The target was a GIY-YIG nuclease family protein from Paenibacillus.

Target sequence: MFNSIDSLEGIITEVEEELLSAKRYKLYSDNWTKELPSLGGVYIIRNEEQVVYVGETANIKDRMHKDMRNTQNHTIRRNIGKYHFSEQTEYYPASSKKKFASSIEELVDQHCKNNLTVSAVVVYVGRLEVEEFLIIKYEPIYNSKSNGRSLK

Starting binder, a minibinder of 75 residues: PSKEVERKLSSIEKKAKEEVKRVPSLDKDELERRIDSIYNSTMEVIEESGVVNEKVFEIFSKLLFFKVQYVKMGQ

Predicted complex (target, then binder):
């Protein structure tokens, strides 16, 4: 009997291994999205060695170039503001309809620029499923629906 | 690809899509048997025909979904 479960897991862990070994691009550095492919796939964002976000997209380059800089378009920015800057006087929660105040936006920009890298891998089949598996495995702090207690 | 290969893949794809709806009612052993059945049927067609097309990709998308659900059941 062939173990179909192990074979399917191997597909996912191959993507994981490629992500962990892929080139790391510092967020918001000069031309940081230039080498990224315009193809669907999975990406991870790390702070040093910690995986802090896992995402999937139909277009890696577009997701990084168009959405990663915009608090309304990417939850990672909203969660960075919430978790690291919520005690600032100017803080209020952002949403898909409203960015932070300019001072908080600047703090979030600096956090991303100073601390975060992205790696991405083209995934032709099952990018949603790969993403979900990796979220279960790494429990990245910016993916979980945070209520404050889970991010202690 | 021959019409028979296409028919086999379409049948497996349909079965996989319908099984997605049943996952909430399956236990871990039942889900594993569904995964094995669909995986082995698909691999048999691939090995005999050499065909890897959009239907094969769709079937594997569902198999990966089942795998993730299987992991959730086992912790």

Every structure and every binding outcome described here was computed by a structure prediction model, and none was measured in the laboratory.

## Q69->Y

For the binder carrying Q69->Y, the association with the target was predicted to be strongly disfavored relative to the template, which at this stage was the starting design. Q69 sits on the binder's helix 3, where it only grazed the target's E132. With tyrosine there, the model no longer placed the binder with confidence, so no contacts could be read for Y69. A plausible inference is that the much bulkier aromatic ring was hard to accommodate at a position that had been contributing little. The template stayed as it was.

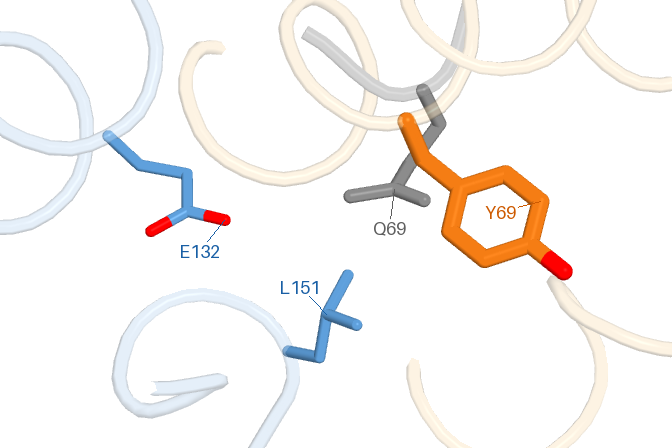
Close-up of Q69->Y near the target's E132 and L151, with the old side chain in gray, the new one in orange and the target's residues in blue. These views use one predicted model apiece and draw its polar contacts as dashes; some don't hold up in repeat predictions, and the text doesn't count them.

## F57->W / L63->F

Should the binder carry F57->W and L63->F together, its affinity for the target was predicted to fall sharply. Both residues lie on the binder's helix 3. In the template, F57 packed against the target's V125 and L63 against the target's L8. Neither new side chain was given a confident position, so their contacts are unknown. Both swaps added bulk to side chains already in contact, which may have disturbed the fit, but the pair does not show which one was responsible. The starting design remained the template.

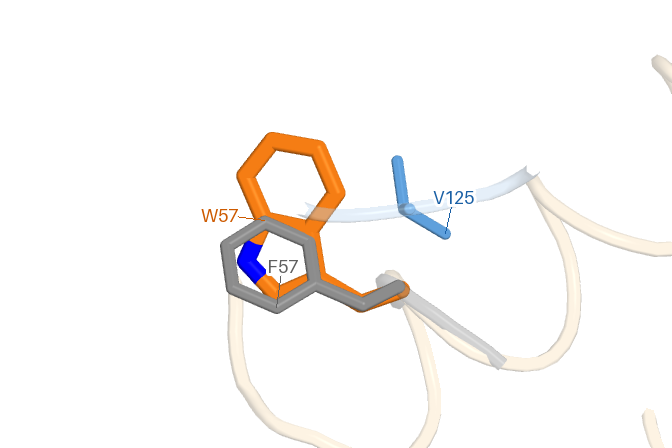
Close-up of F57->W beside the target's V125.

## E32->M

Once E32->M was made, the interaction with the target was predicted to be undermined, by a plain margin rather than a large one. E32, on the binder's helix 2, had packed against the target's I5. M32 held no lasting contact with the target at all. Methionine is nonpolar and might have been expected to suit an isoleucine, so the likelier cause is the lost contact itself. The swap was not kept.

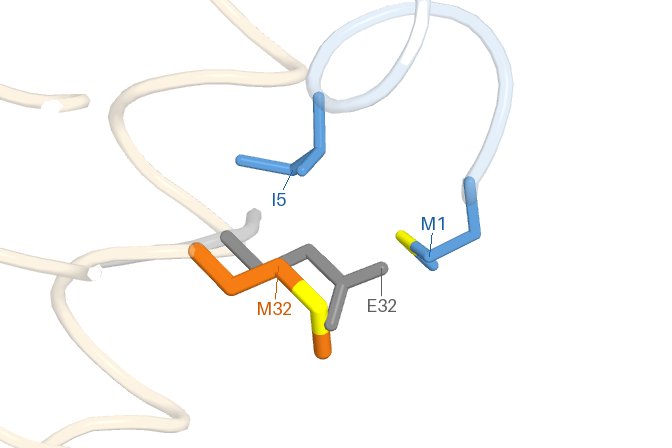
Close-up of E32->M near the target's M1 and I5.

## F57->N / E58->D

For the binder carrying F57->N and E58->D, the association with the target was predicted to be favored over the template. N57, on the binder's helix 3, still packed against the target's V125, as F57 had done. Its neighbor at position 58 had no steady contact with the target either before or after the swap, and it kept its negative charge on a slightly shorter side chain. The contacts alone do not explain the gain. One inference is that a smaller, polar side chain suited this edge of the interface better than a large aromatic one, though the share owed to D58 is unknown. Both swaps were carried forward into a new template.

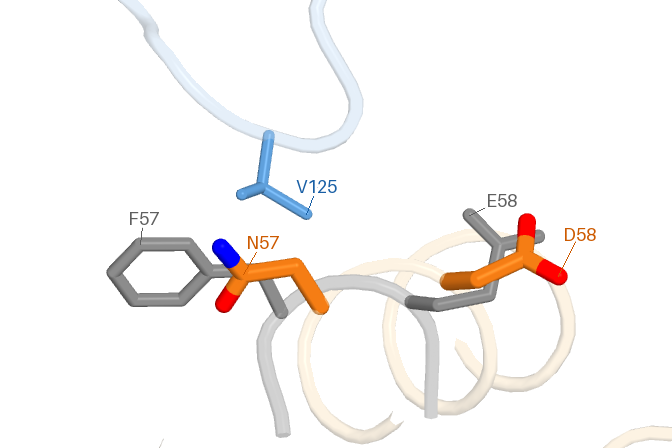
Close-up of F57->N and E58->D, with the target's V125.

## F65->R

Should the binder carry F65->R, its affinity for the target was predicted to fall by a large margin. F65, on the binder's helix 3, packed against the target's E129. R65 kept that packing and added a salt bridge to the same glutamate, so on contacts alone the swap looked like an improvement. The prediction went the other way, which suggests that the new charge pair did not make up for the loss of a large, nonpolar aromatic side chain. F65 stayed in the template.

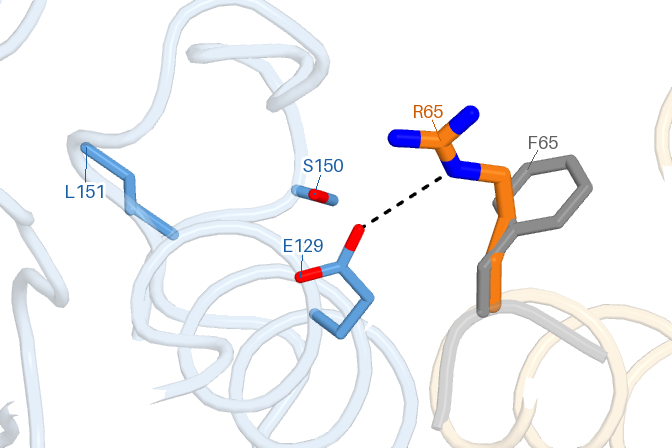
Close-up of F65->R with the target's E129, S150 and L151.

## V20->T

Once V20->T was made, the interaction with the target was predicted to be undermined. V20 is on the binder's helix 1 and had no steady contact with the target, and neither did T20. The interface therefore offers no explanation. The swap put a polar hydroxyl where there had been a methyl group, so a subtle effect on the binder's own packing is possible, but that is only an inference. The template was unchanged.

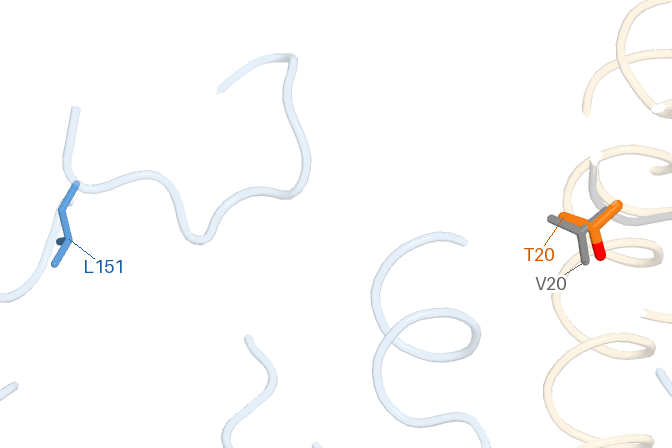
Close-up of V20->T, with the target's L151.

## I35->L / N57->S

For the binder carrying I35->L and N57->S, the association with the target was predicted to be strongly disfavored relative to the template. On the binder's helix 2, I35 had packed against the target's I5; L35 did so too, and also reached the target's S4 and L8. On helix 3, the contact between position 57 and the target's V125 shrank to a light touch, as might be expected from serine's shorter side chain. That loss may have outweighed the gains around L35, but the two effects were not separated. Neither swap was kept.

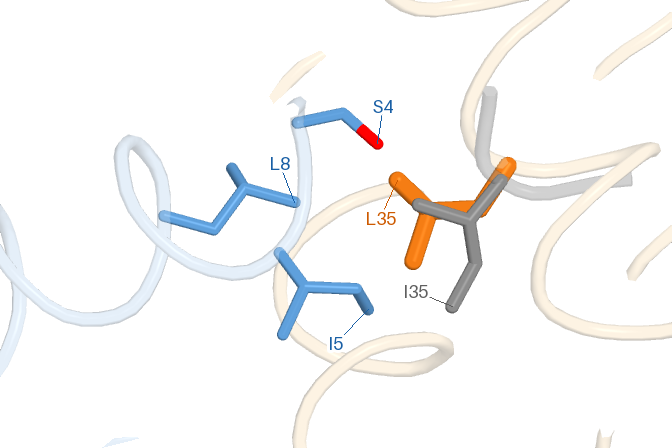
Close-up of I35->L with the target's S4, I5 and L8.

## L64->F / K72->H

Should the binder carry L64->F and K72->H, its affinity for the target was predicted to fall sharply. Both positions are on the binder's helix 3. L64 had packed among the target's L8, I11, I12 and E129, while K72 had formed a salt bridge with the target's E132 and packed against I136. The model gave neither replacement a confident position. Phenylalanine may have been too bulky for leucine's well-surrounded site, and histidine is a weaker partner for a glutamate than lysine, but the result cannot be divided between them. The template kept L64 and K72.

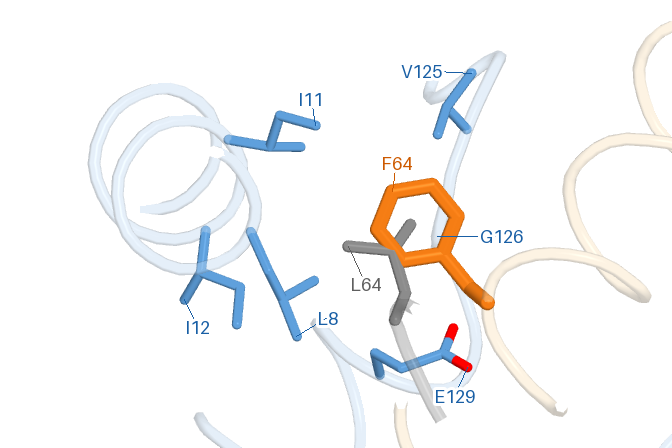
Close-up of L64->F among the target's L8, I11, I12, V125, G126 and E129.

## N57->V

Once N57->V was made, the interaction with the target was predicted to be undermined. V57 packed against the target's V125 just as N57 had, so the listed contact does not account for the drop. With nothing else altered, this variant isolates the side chain at position 57, and it suggests that asparagine's polar group was worth more there than valine's nonpolar surface. N57 remained in the template.

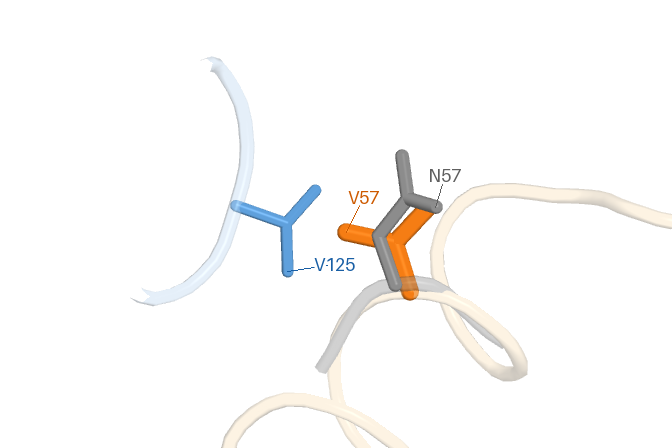
Close-up of N57->V beside the target's V125.

## L63->F / K67->M

For the binder carrying L63->F and K67->M, the association with the target was predicted to be disfavored relative to the template. On the binder's helix 3, F63 kept L63's contact with the target's L8. K67 had packed against the target's I5, L8 and E9 and formed a salt bridge with E9. M67 gave up the salt bridge but kept the packing and extended it to I12 and F133. The side chain of the binder's D36 also gained a hydrogen bond to the backbone of the target's S4. Richer contacts thus came with a poorer prediction, and they do not explain why. The template was left alone.

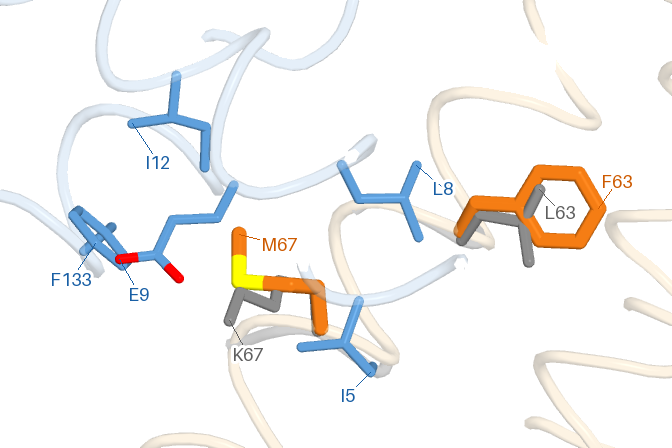
Close-up of K67->M and L63->F with the target's I5, L8, E9, I12 and F133.

## S61->T

Should the binder carry S61->T, its affinity for the target was predicted to rise. S61, on the binder's helix 3, had only brushed the target's V125 and E129. T61 touched both just as lightly and reached G126 as well. Threonine keeps serine's hydroxyl and adds a methyl group, and that small increase in size may have filled the spot a little better. T61 was carried forward with N57 and D58.

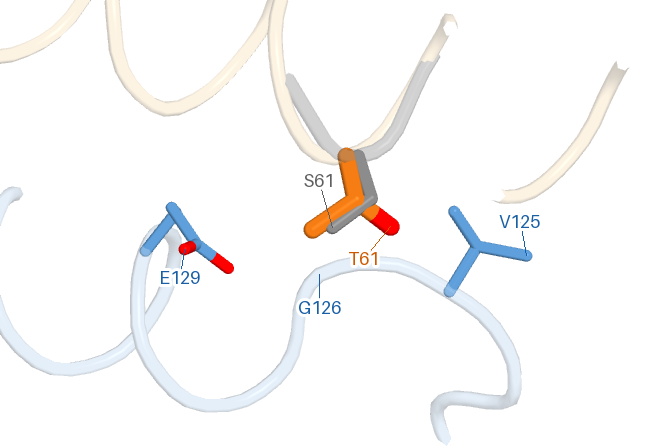
Close-up of S61->T with the target's V125, G126 and E129.

## K67->F

Once K67->F was made, the interaction with the target was predicted to be strengthened. The salt bridge between K67 and the target's E9 was lost, as was the packing of the binder's Y39 on L8. In return, F67 kept the packing on I5, L8 and E9 and added I12 and F133. The inference is that a broad aromatic side chain was worth more than the charge pair among these largely nonpolar target residues. F67 joined the template.

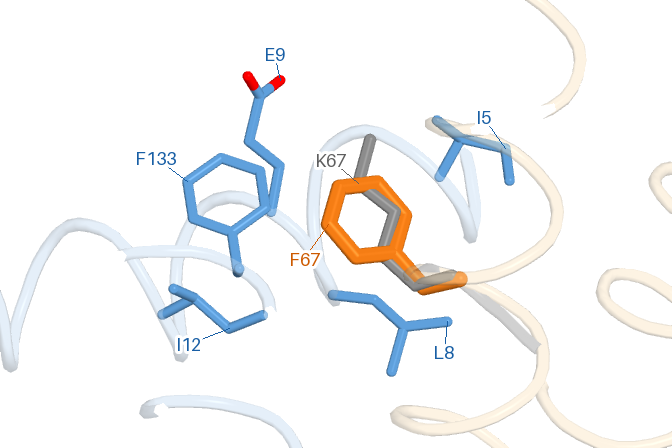
Close-up of K67->F with the target's I5, L8, E9, I12 and F133.

## F67->Y

For the binder carrying F67->Y, the association with the target was predicted to be on par with the template. Y67 packed against the same five target residues as F67: I5, L8, E9, I12 and F133. The aromatic ring was retained, and the added hydroxyl apparently neither helped nor hurt. With no gain, F67 was kept.

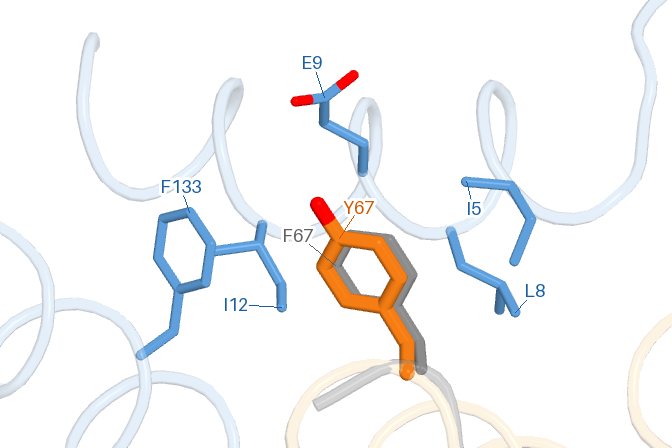
Close-up of F67->Y with the target's I5, L8, E9, I12 and F133.

## E48->N

Should the binder carry E48->N, its affinity for the target was predicted to hold steady. Position 48, on the binder's helix 2, had no steady contact with the target with either residue. Removing a negative charge this far from the interface would be expected to matter little. E48 stayed.

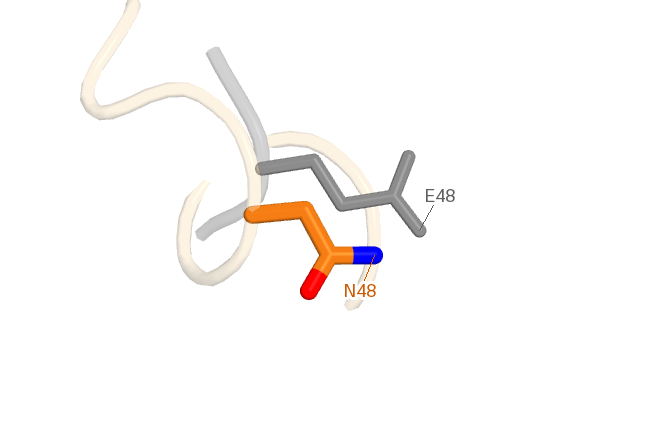
Close-up of E48->N, where no target residue lies close enough to be drawn.

## F60->I

Once F60->I was made, the interaction with the target was predicted to be preserved as in the template. F60, on the binder's helix 3, had packed against the target's L8 and I11, whereas I60 packed against V125 instead. The binder's Y39 now packed on L8, which may have offset part of what F60 gave up. F60 was retained.

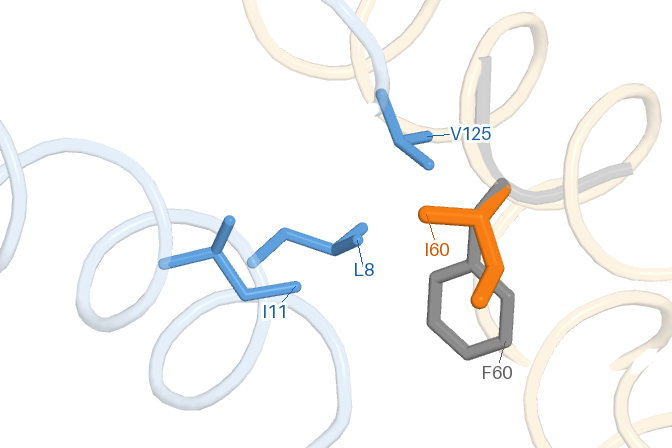
Close-up of F60->I with the target's L8, I11 and V125.

## E32->K

For the binder carrying E32->K, the association with the target was predicted to be on par with the template. Although the charge was reversed, K32 packed against the target's I5 as E32 had. Contact with I5 therefore seems to matter more here than the sign of the charge, which also fits the poorer showing of M32, where that contact was lost. The template kept E32.

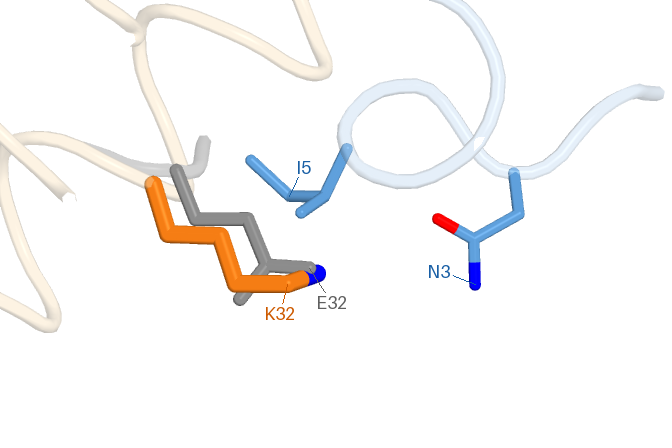
Close-up of E32->K near the target's N3 and I5.

## V68->Y / Y70->F

Should the binder carry V68->Y and Y70->F, its affinity for the target was predicted to fall by a large margin. On the binder's helix 3, V68 had packed against the target's E129 and E132; Y68 kept E132, left E129 and took up F133 and I136. F70 held Y70's contact with I5. Elsewhere, the binder's Y39 and M43 gained packing on the target's F2, and the side chain of N40 a hydrogen bond to F2's backbone. K72, however, lost both its salt bridge with E132 and its packing on I136. The loss of that charge pair may have contributed, though the two swaps were not tested apart. Neither was kept.

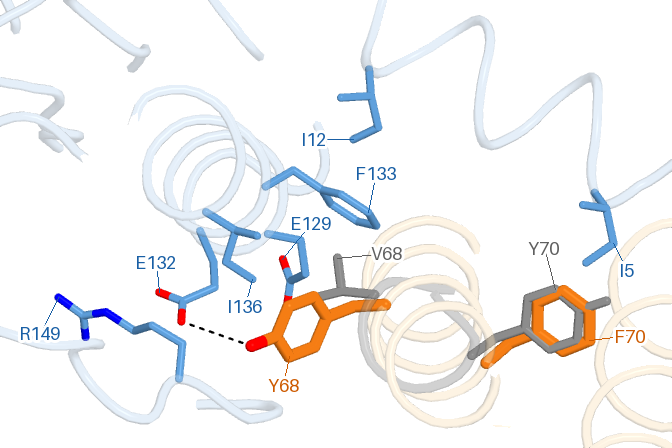
Close-up of V68->Y and Y70->F with the target's I5, I12, E129, E132, F133, I136 and R149.

## T61->Y

Once T61->Y was made, the interaction with the target was predicted to be undermined. Y61 packed more firmly against the target's E129 but gave up the light touches on V125 and G126. Tyrosine was probably too large for a spot where threonine had been an improvement on serine. T61 stayed.

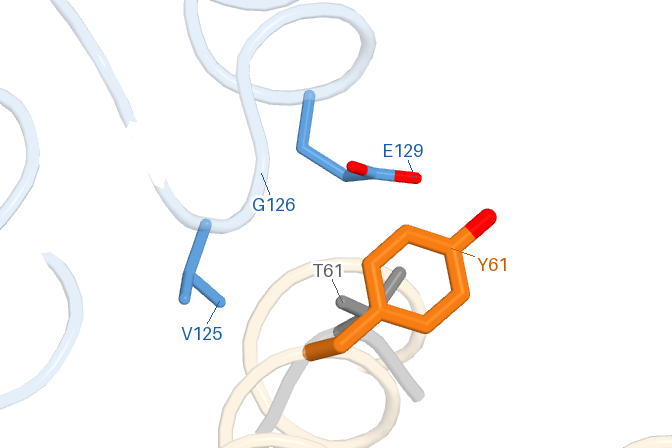
Close-up of T61->Y with the target's V125, G126 and E129.

## The final design and what the target favors

The best design carried F57->N, E58->D, S61->T and K67->F, and was predicted to bind far better than the starting design.

Final binder sequence: PSKEVERKLSSIEKKAKEEVKRVPSLDKDELERRIDSIYNSTMEVIEESGVVNEKVNDIFTKLLFFFVQYVKMGQ

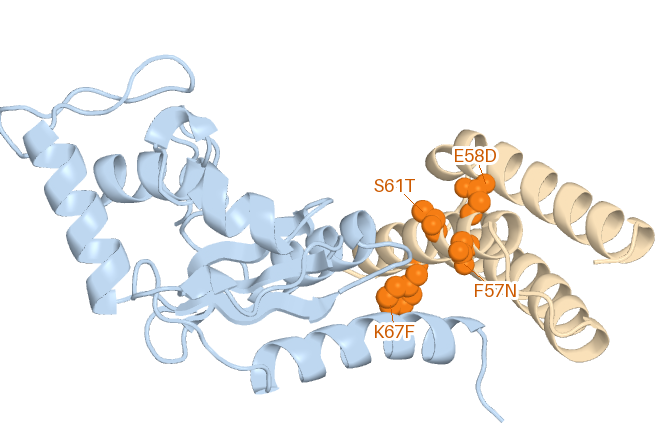
The whole final complex, with the target in pale blue, the binder in pale orange and the side chains that differ from the start as orange spheres.

The predictions favor a binder whose helix 3 carries most of the interface, with helix 2 in support. Position 67 calls for an aromatic side chain facing the target's I5, L8, E9, I12 and F133. Phenylalanine surpassed lysine there, and tyrosine matched it. Position 65 favors phenylalanine over arginine, even though arginine gained a salt bridge. Position 60 is more tolerant, accepting phenylalanine or isoleucine.

Near the target's V125, smaller side chains are favored: asparagine over valine at position 57, and threonine over serine or tyrosine at position 61. The contribution of D58 remains unresolved. On helix 2, position 32 seems to need a side chain that stays on I5, whether its charge is negative or positive.

Other advice is more tentative. L63, L64, V68, Y70 and K72 are best left alone, since every variant that altered them was predicted to do worse, but always in pairs that hide the individual effects. Tyrosine at position 69 is best avoided, and V20 is best kept even though it does not touch the target. Above all, a longer list of contacts was not a reliable guide: several variants gained contacts and were still predicted to bind less well.